Engineer: The target is an ASCH domain-containing protein, possibly just one domain of it, and the binder is a nanobody.

Target sequence: MTAMLEELRDCVPLTAESTAARFAAQEWTPGGKPRDGVETSWRKDGVRGWIQTFRSGIVRVSFAVWIRDVDESGYFDDVDAVYEEGELALAGFLPEIDNSSFAGHLSEAELTASERDEFIAARKWVLDGRILTAGVVQQDTDLPVMVVVSLEEPAPALT

Starting design: QVQLQESGGGLVQAGGSLRLSCAASGRLSDNTVMGWFRQAPGKEREFVAAIYLSSGKSYDADSVKGRFAISRDNAKNTVYLQMNSLKPEDTAVYYCAAQAFMRRIARPESYNYWGQGTQVTVSS

Folding the sequences together gives this model.
Amino acid sequence: MTAMLEELRDCVPLTAESTAARFAAQEWTPGGKPRDGVETSWRKDGVRGWIQTFRSGIVRVSFAVWIRDVDESGYFDDVDAVYEEGELALAGFLPEIDNSSFAGHLSEAELTASERDEFIAARKWVLDGRILTAGVVQQDTDLPVMVVVSLEEPAPALT
Amino acid sequence: QVQLQESGGGLVQAGGSLRLSCAASGRLSDNTVMGWFRQAPGKEREFVAAIYLSSGKSYDADSVKGRFAISRDNAKNTVYLQMNSLKPEDTAVYYCAAQAFMRRIARPESYNYWGQGTQVTVSS
Repeated sequence: MTAMLEELRDCVPLTAESTAARFAAQEWTPGGKPRDGVETSWRKDGVRGWIQTFRSGIVRVSFAVWIRDVDESGYFDDVDAVYEEGELALAGFLPEIDNSSFAGHLSEAELTASERDEFIAARKWVLDGRILTAGVVQQDTDLPVMVVVSLEEPAPALT
Repeated sequence: QVQLQESGGGLVQAGGSLRLSCAASGRLSDNTVMGWFRQAPGKEREFVAAIYLSSGKSYDADSVKGRFAISRDNAKNTVYLQMNSLKPEDTAVYYCAAQAFMRRIARPESYNYWGQGTQVTVSS
């Protein structure tokens, strides 16, 4: 998936349309349920990718590079063990970023308070004025734990 | 800001029962996890139990499984620890703690808010 991040560096600006075109050009498989004529869900080699468009017009491209589904109960029997597995998966993924062609363009950044609340563990960088994040996330107690890598335009400067 | 107040500690005979309460005040979100830790003299703080306030899903340490039960009353912003079949090794100061979810539940470092603790003493 770092090859896809490399392709997206030339998308200026990031739009749902230009991002979807880069997924297609890189032979990702579309989900088949386009929104407003644009495919927002993509898959390749066991990785899920998706495109989010926010009301501000900001586009975020995300990749789930590791997923742990809930146990049979609908929750995790040992949630702390799963968080540890996710942190190990994140650590095991970081060399792909470090060995990328764009690694020399990364500047490490601090998580905001909101981001610390969102992620069990995360790393954040600035890449060409954009925010790159890799982190362990669970959206709710009955949902999977995932390692998600995201690239997005920063919000306009706040006053 | 969350403030936590424990109650219900005391002296009890081995084999007896005790119920601890933790009342939370201030702003709680649906994403709050509340839990109990304990610390005996000369030992590190040990996880006892935790509960997700939104779902009611709970977790217990193996050392207390089957003997202790955590529960919640969201209307009162209170969690309880029912302690049965008490043993002298259960003697400790018991602390109530709270965190936003998406943190390890058995690690004291994950918890942002702590009560002052309540002493539980189990005599033989």

How does the nanobody sit?

Analyst: It lies against a largely acidic surface, held by CDR2 and CDR3. Numbering is sequential along each chain, with no antibody scheme. In CDR3, Arg104 rests along the target helix bearing Asp80, Tyr83 and Glu84 and forms a salt bridge with Glu87. Ile105 covers the target's Val79, the backbone of Ile105 and Ala106 hydrogen-bonds to Asp80, and Met102 and Arg103 reach the target's Gln138 and Arg116, respectively. In CDR2, Tyr52, Ser55, Lys57 and Tyr59 meet mainly loop residues of the target: Tyr75, Phe76 and Thr141.

All structures here are computed, and each change in binding reflects a model's assessment of the predicted interface, not a measurement.

Engineer: What happens with F101G and R104T in CDR3?

Analyst: The pair is expected to help, and becomes the parent sequence. Gly101 only grazes the target's Asp117, as the phenylalanine did. Thr104 keeps Asp80 and Tyr83 but gives up Glu84 and the Glu87 salt bridge. Meanwhile the binder's Arg107 pairs with Glu84, Tyr52 hydrogen-bonds to Tyr83 and Lys57 reaches Thr141, though Ser55 leaves Tyr75. Glycine may let the loop settle differently, but neither mutation can take the credit alone.

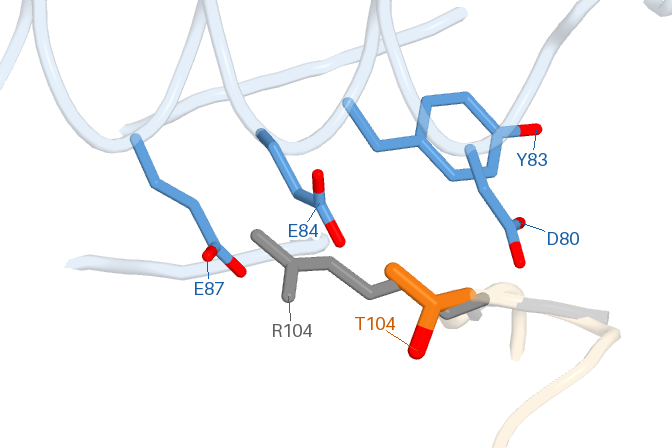
R104T near the target's Asp80, Tyr83, Glu84 and Glu87, with the old side chain gray, the new one orange and target residues blue. Only one of the repeated predictions is pictured each time, with dashes for its possible hydrogen bonds; the text counts only contacts that most of the models share.

Engineer: And Y52N in CDR2?

Analyst: That is expected to hurt badly, and the model can no longer place the nanobody reliably. Tyr52 lies against the target's Thr141 and hydrogen-bonds to Tyr83. Asparagine is much smaller and more polar, so it probably cannot fill the space the ring occupies.

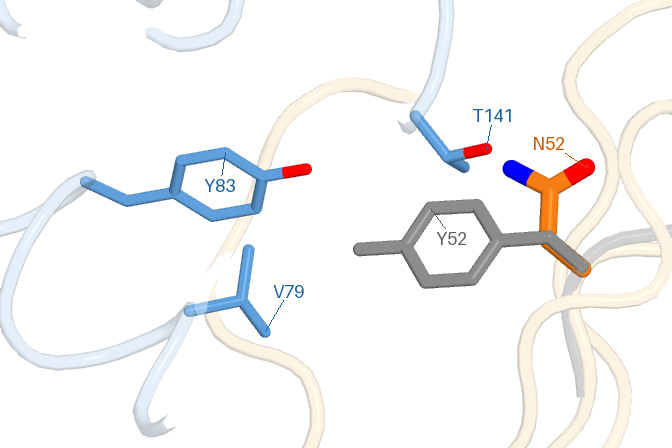
Y52N overlaid on the parent's pose, with the target's Val79, Tyr83 and Thr141.

Engineer: What about N31R in CDR1?

Analyst: It is expected to help and is carried forward. Asn31 has no lasting contact, whereas arginine reaches far enough to brush the target's Asp117, Glu118, Gln138 and Gln139. These contacts are light, but a positive charge plausibly suits the acidic patch.

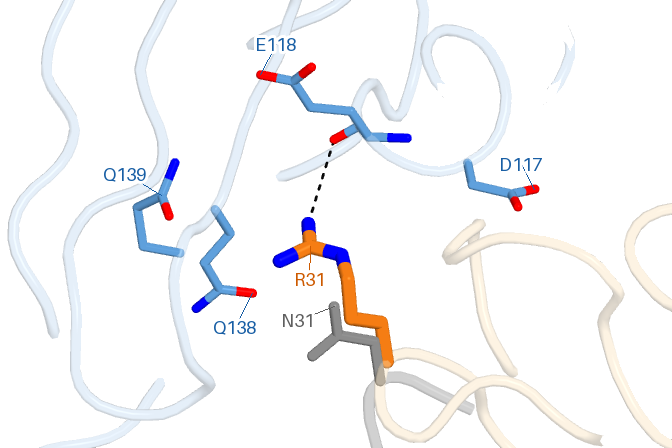
N31R beside the target's Asp117, Glu118, Gln138 and Gln139.

Engineer: How does a design with Y52F, A100L and T104R fare?

Analyst: This combination is expected to help, so it becomes the parent sequence. Phe52 loses the hydrogen bond to the target's Tyr83 but stays against Thr141, suggesting that the ring matters more than the hydroxyl. Leu100, like alanine, only skims Asp117. Arg104 recovers Glu84 and the Glu87 salt bridge.

Elsewhere, the binder's Arg31 gains a hydrogen bond to the Asp117 backbone, Ser54 bonds to Asp140, and Met102 trades Ile120 for Asp140. Arg107 loses its pairing with Glu84. The benefit belongs to the mutations as a set.

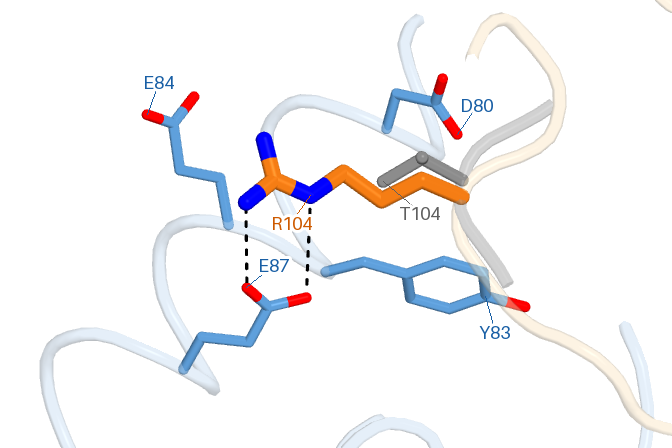
T104R alongside the target's Asp80, Tyr83, Glu84 and Glu87.

Engineer: What do R31N and K57G do?

Analyst: They are expected to hurt severely, leaving no trustworthy pose. In the parent, Arg31 hydrogen-bonds to the backbone of the target's Asp117, Glu118 and Gln138, while Lys57 lies against Tyr75 and Thr141. Asparagine probably falls short, glycine has no side chain, and both mutations remove positive charge facing an acidic target.

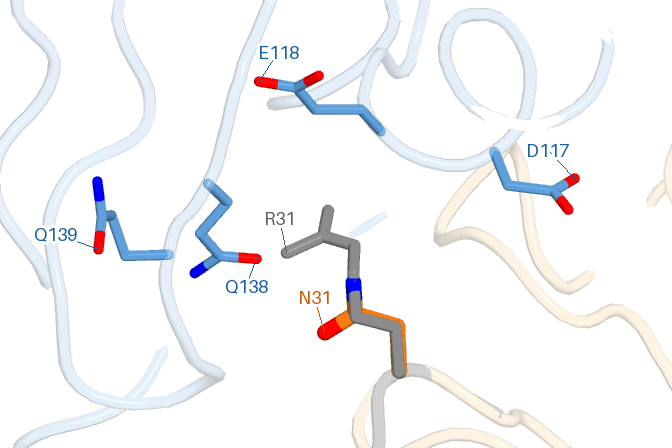
R31N superimposed on the parent's pose, near the target's Asp117, Glu118, Gln138 and Gln139.

Engineer: Suppose we take R31I, S55Y and R104E.

Analyst: Those are expected to hurt greatly, and the placement becomes uncertain. Isoleucine's side chain cannot supply Arg31's hydrogen bonds. Tyrosine adds bulk where the small Ser55 bonds to the target's Thr141. Glu104 would bring negative charge among Asp80, Glu84 and Glu87, turning attraction into likely repulsion. Any of these could contribute.

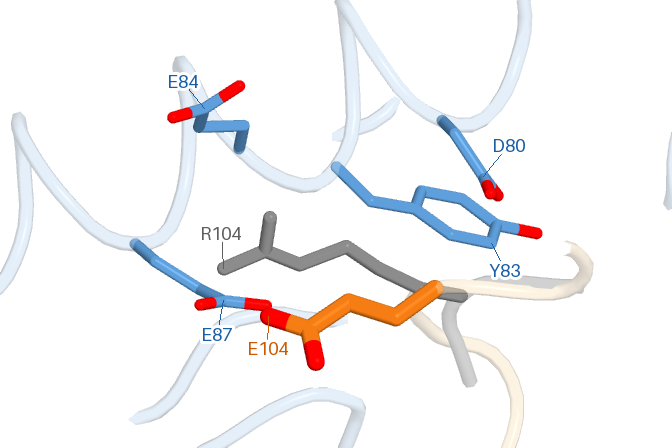
R104E overlaid on the parent's pose, with the target's Asp80, Tyr83, Glu84 and Glu87.

Engineer: How about L100Y with R104V?

Analyst: They are expected to hurt a great deal. Tyr100 makes fuller contact with the target's Asp117, but the binder's Arg103 loses its salt bridge to that residue, perhaps crowded out. Val104 keeps only Asp80, and Lys57 and Met102 slip off Thr141 and Gln138, respectively. Since the similarly short threonine appears at 104 in a favorable design, lost reach may be only part of the explanation.

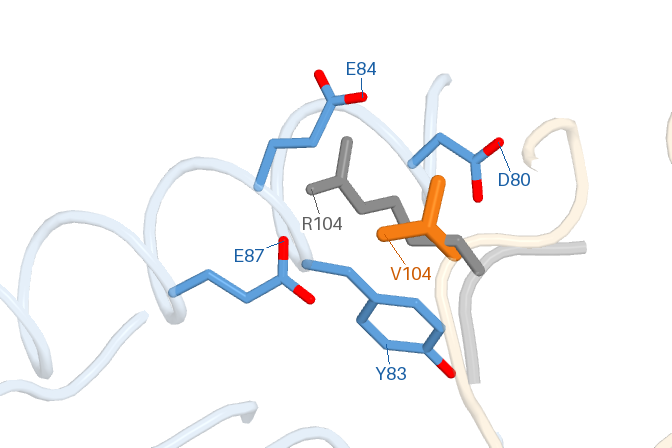
R104V facing the target's Asp80, Tyr83, Glu84 and Glu87.

Engineer: What is the prediction for R103M and I105S?

Analyst: The pair is expected to hurt sharply, with no dependable arrangement of the complex. Arg103 hydrogen-bonds to the target's Arg116 backbone and pairs with Asp117, and methionine's side chain can replace neither interaction. Serine, small and polar, would probably leave Val79 without the hydrophobic cover of Ile105.

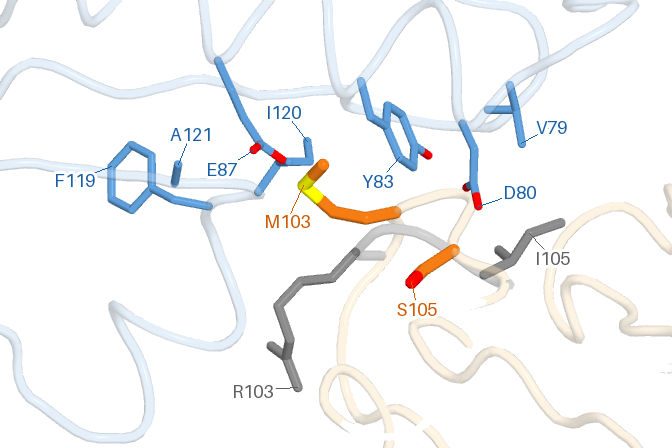
R103M and I105S placed on the parent's pose, among target residues including Val79, Asp80, Tyr83, Phe119 and Ile120.

Engineer: And R107G by itself?

Analyst: It is expected to hurt. Arg107 only brushes the target's Asp80, and glycine makes no lasting contact, so the direct contacts explain little. The binder's Arg104 also loses Tyr83, which suggests that Arg107 supports the loop's shape. Its charge may matter too.

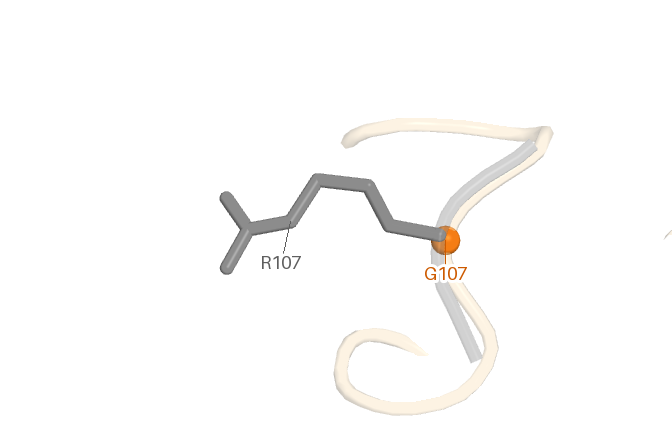
R107G, with no target residue near enough to be drawn.

Engineer: Where do Y59N, G101A and R104Y lead?

Analyst: To a design in which they are expected to hurt. Tyr104 spreads along the target helix, reaches Ile120 and hydrogen-bonds to Glu87 and the backbone of Tyr83 and Glu84. Ala101 sits against Asp117, and Arg107 pairs with Glu84. However, the Glu87 salt bridge goes, and Asn59 exchanges Val79 and the Phe76 backbone for a bond to the Asp77 backbone. The binder's Arg31 also loses Asp117 and Glu118, and Ser54 loses Asp140. Local gains apparently fail to cover losses across the interface.

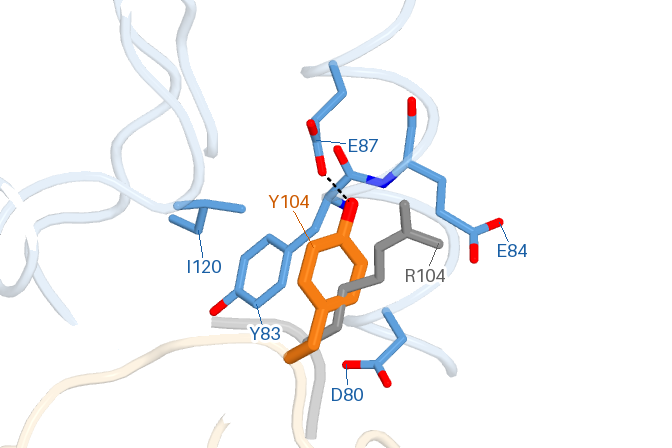
R104Y with the target's Asp80, Tyr83, Glu84, Glu87 and Ile120.

Engineer: What about Y59W, R104K and A106R?

Analyst: Together they are expected to hurt. Lys104 preserves arginine's contacts, including the salt bridge. Arg106 keeps its backbone bond to the target's Asp80 and adds contact there, while Arg107 pairs with Glu84. But Trp59 leaves Phe76 and Val79 for Thr141, and the binder's Arg31 and Ser54 lose their bonds to Glu118 and Asp140, respectively. Losing Tyr59 is a plausible cause, though it is not isolated.

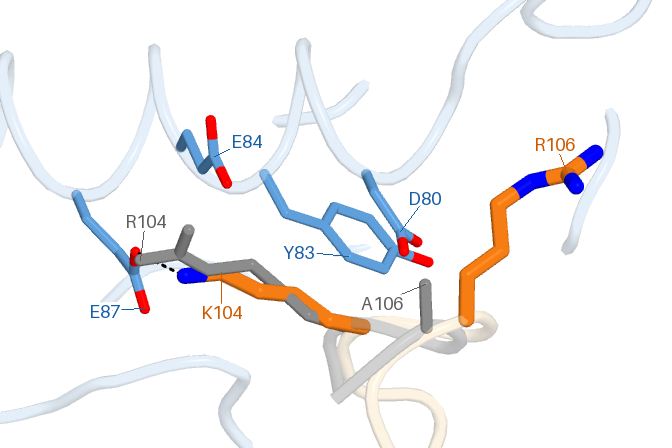
R104K and A106R near the target's Asp80, Tyr83, Glu84 and Glu87.

Engineer: How do F52W and I105V compare with the parent?

Analyst: They are expected to hurt substantially. The larger Trp52 touches the target's Val79 as well as Thr141, while the shorter Val105 loses Val79 and keeps only its backbone bond to Asp80. The binder's Tyr59 switches from the Phe76 backbone to Asp78, and Arg104 leaves Glu84. Moving bulk from one loop to the other seems to upset the fit around Val79.

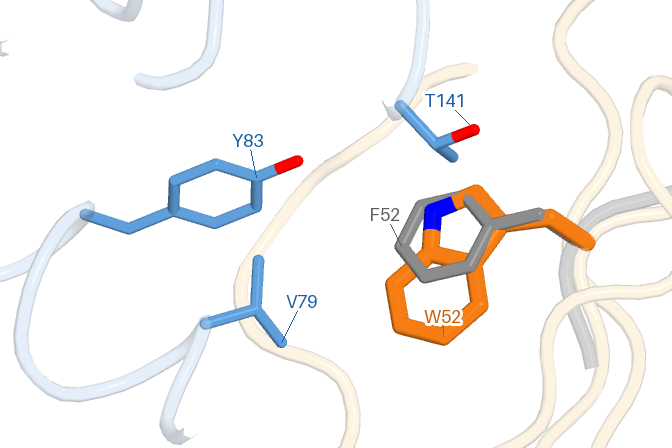
F52W beside the target's Val79, Tyr83 and Thr141.

Engineer: And I105L alone?

Analyst: It is expected to make little difference, so the parent sequence stays. Leucine retains the contact with the target's Val79 and the backbone bond to Asp80, and also rests against Asp80. A hydrophobic side chain of the same size appears to do the same job.

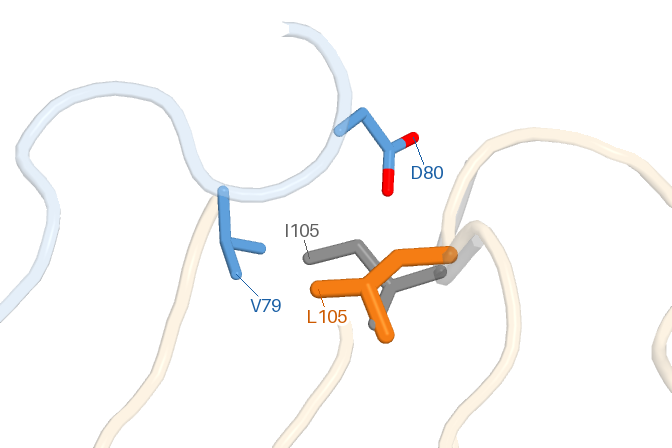
I105L next to the target's Val79 and Asp80.

Engineer: What comes of F52L, Y59H and R104Y?

Analyst: That set is expected to hurt, and the pose shifts. The binder's Leu52, His59 and Val33 gather against the target's Phe76, replacing the old contacts of positions 52 and 59. Tyr104 again spreads along the helix, bonding to Glu87 without a salt bridge, and Arg103 gains contacts with Asp117. Arg31, though, loses its backbone partners on the target. The smaller CDR2 side chains may let the nanobody slide, pulling CDR1 away.

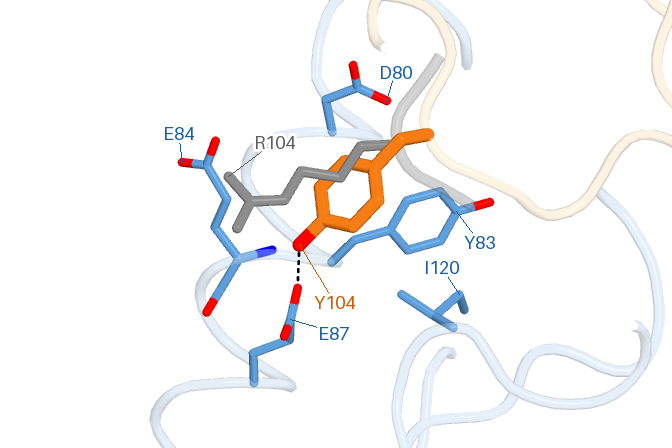
R104Y against the target's Asp80, Tyr83, Glu84, Glu87 and Ile120.

Engineer: And R31Y, G101D and I105F?

Analyst: These are expected to hurt heavily, and the model settles on no reliable pose. Tyrosine lacks Arg31's charge and is unlikely to reproduce its hydrogen bonds. Asp101 would put negative charge beside the target's Asp117, and Phe105 may be too bulky over Val79. Their separate effects are unknown.

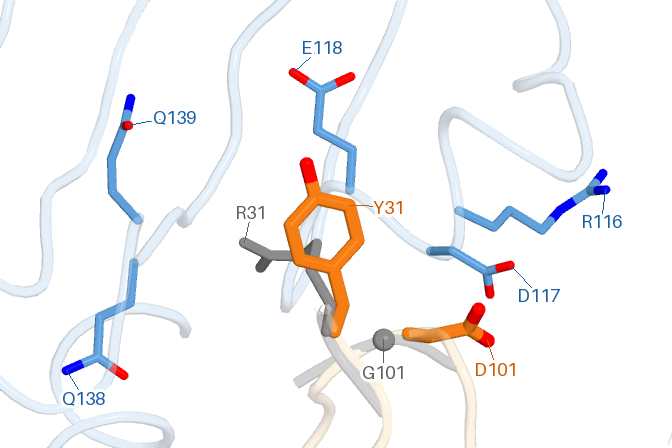
R31Y and G101D overlaid on the parent's pose, with the target's Arg116, Asp117, Glu118, Gln138 and Gln139.

Engineer: Which design comes out best overall?

Analyst: The one carrying N31R, Y52F, A100L and F101G, with position 104 back to arginine. Its modelled interface is confident, and it is predicted to bind far better than the starting design.

Final design: QVQLQESGGGLVQAGGSLRLSCAASGRLSDRTVMGWFRQAPGKEREFVAAIFLSSGKSYDADSVKGRFAISRDNAKNTVYLQMNSLKPEDTAVYYCAAQLGMRRIARPESYNYWGQGTQVTVSS

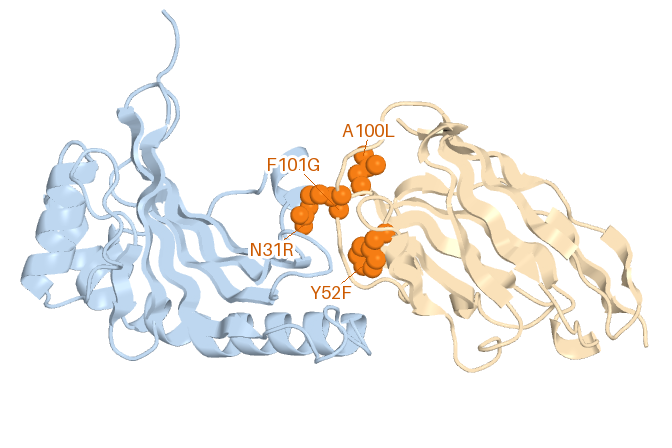
The whole final complex, with the target pale blue, the binder pale orange and side chains that differ from the start as orange spheres.

Engineer: So what does this target want from a binder?

Analyst: The predictions favor long, positively charged side chains facing its acidic patches: Arg31 at the backbone of Asp117, Glu118 and Gln138, Arg103 at Asp117, and Arg104 along the helix to Glu87. Arg107 is worth keeping despite its light contact.

They also favor a well-sized fit around the target's Val79 and Thr141, with isoleucine or leucine at binder position 105, phenylalanine or tyrosine at 52, and Tyr59 reaching the Phe76 backbone. The best design keeps Gly101 small, Ser54 and Ser55 hydrogen-bonded to Asp140 and Thr141, Lys57 and Met102 against the target's loops, and the backbone of 105 and 106 bonded to Asp80.

They disfavor asparagine at 52, adding acidic residues to CDR3, stripping positive charge, and gaining local contacts at the cost of hydrogen bonds elsewhere. Only the preferences at 31, 52, 105 and 107 have support from single mutations, so the rest is less certain.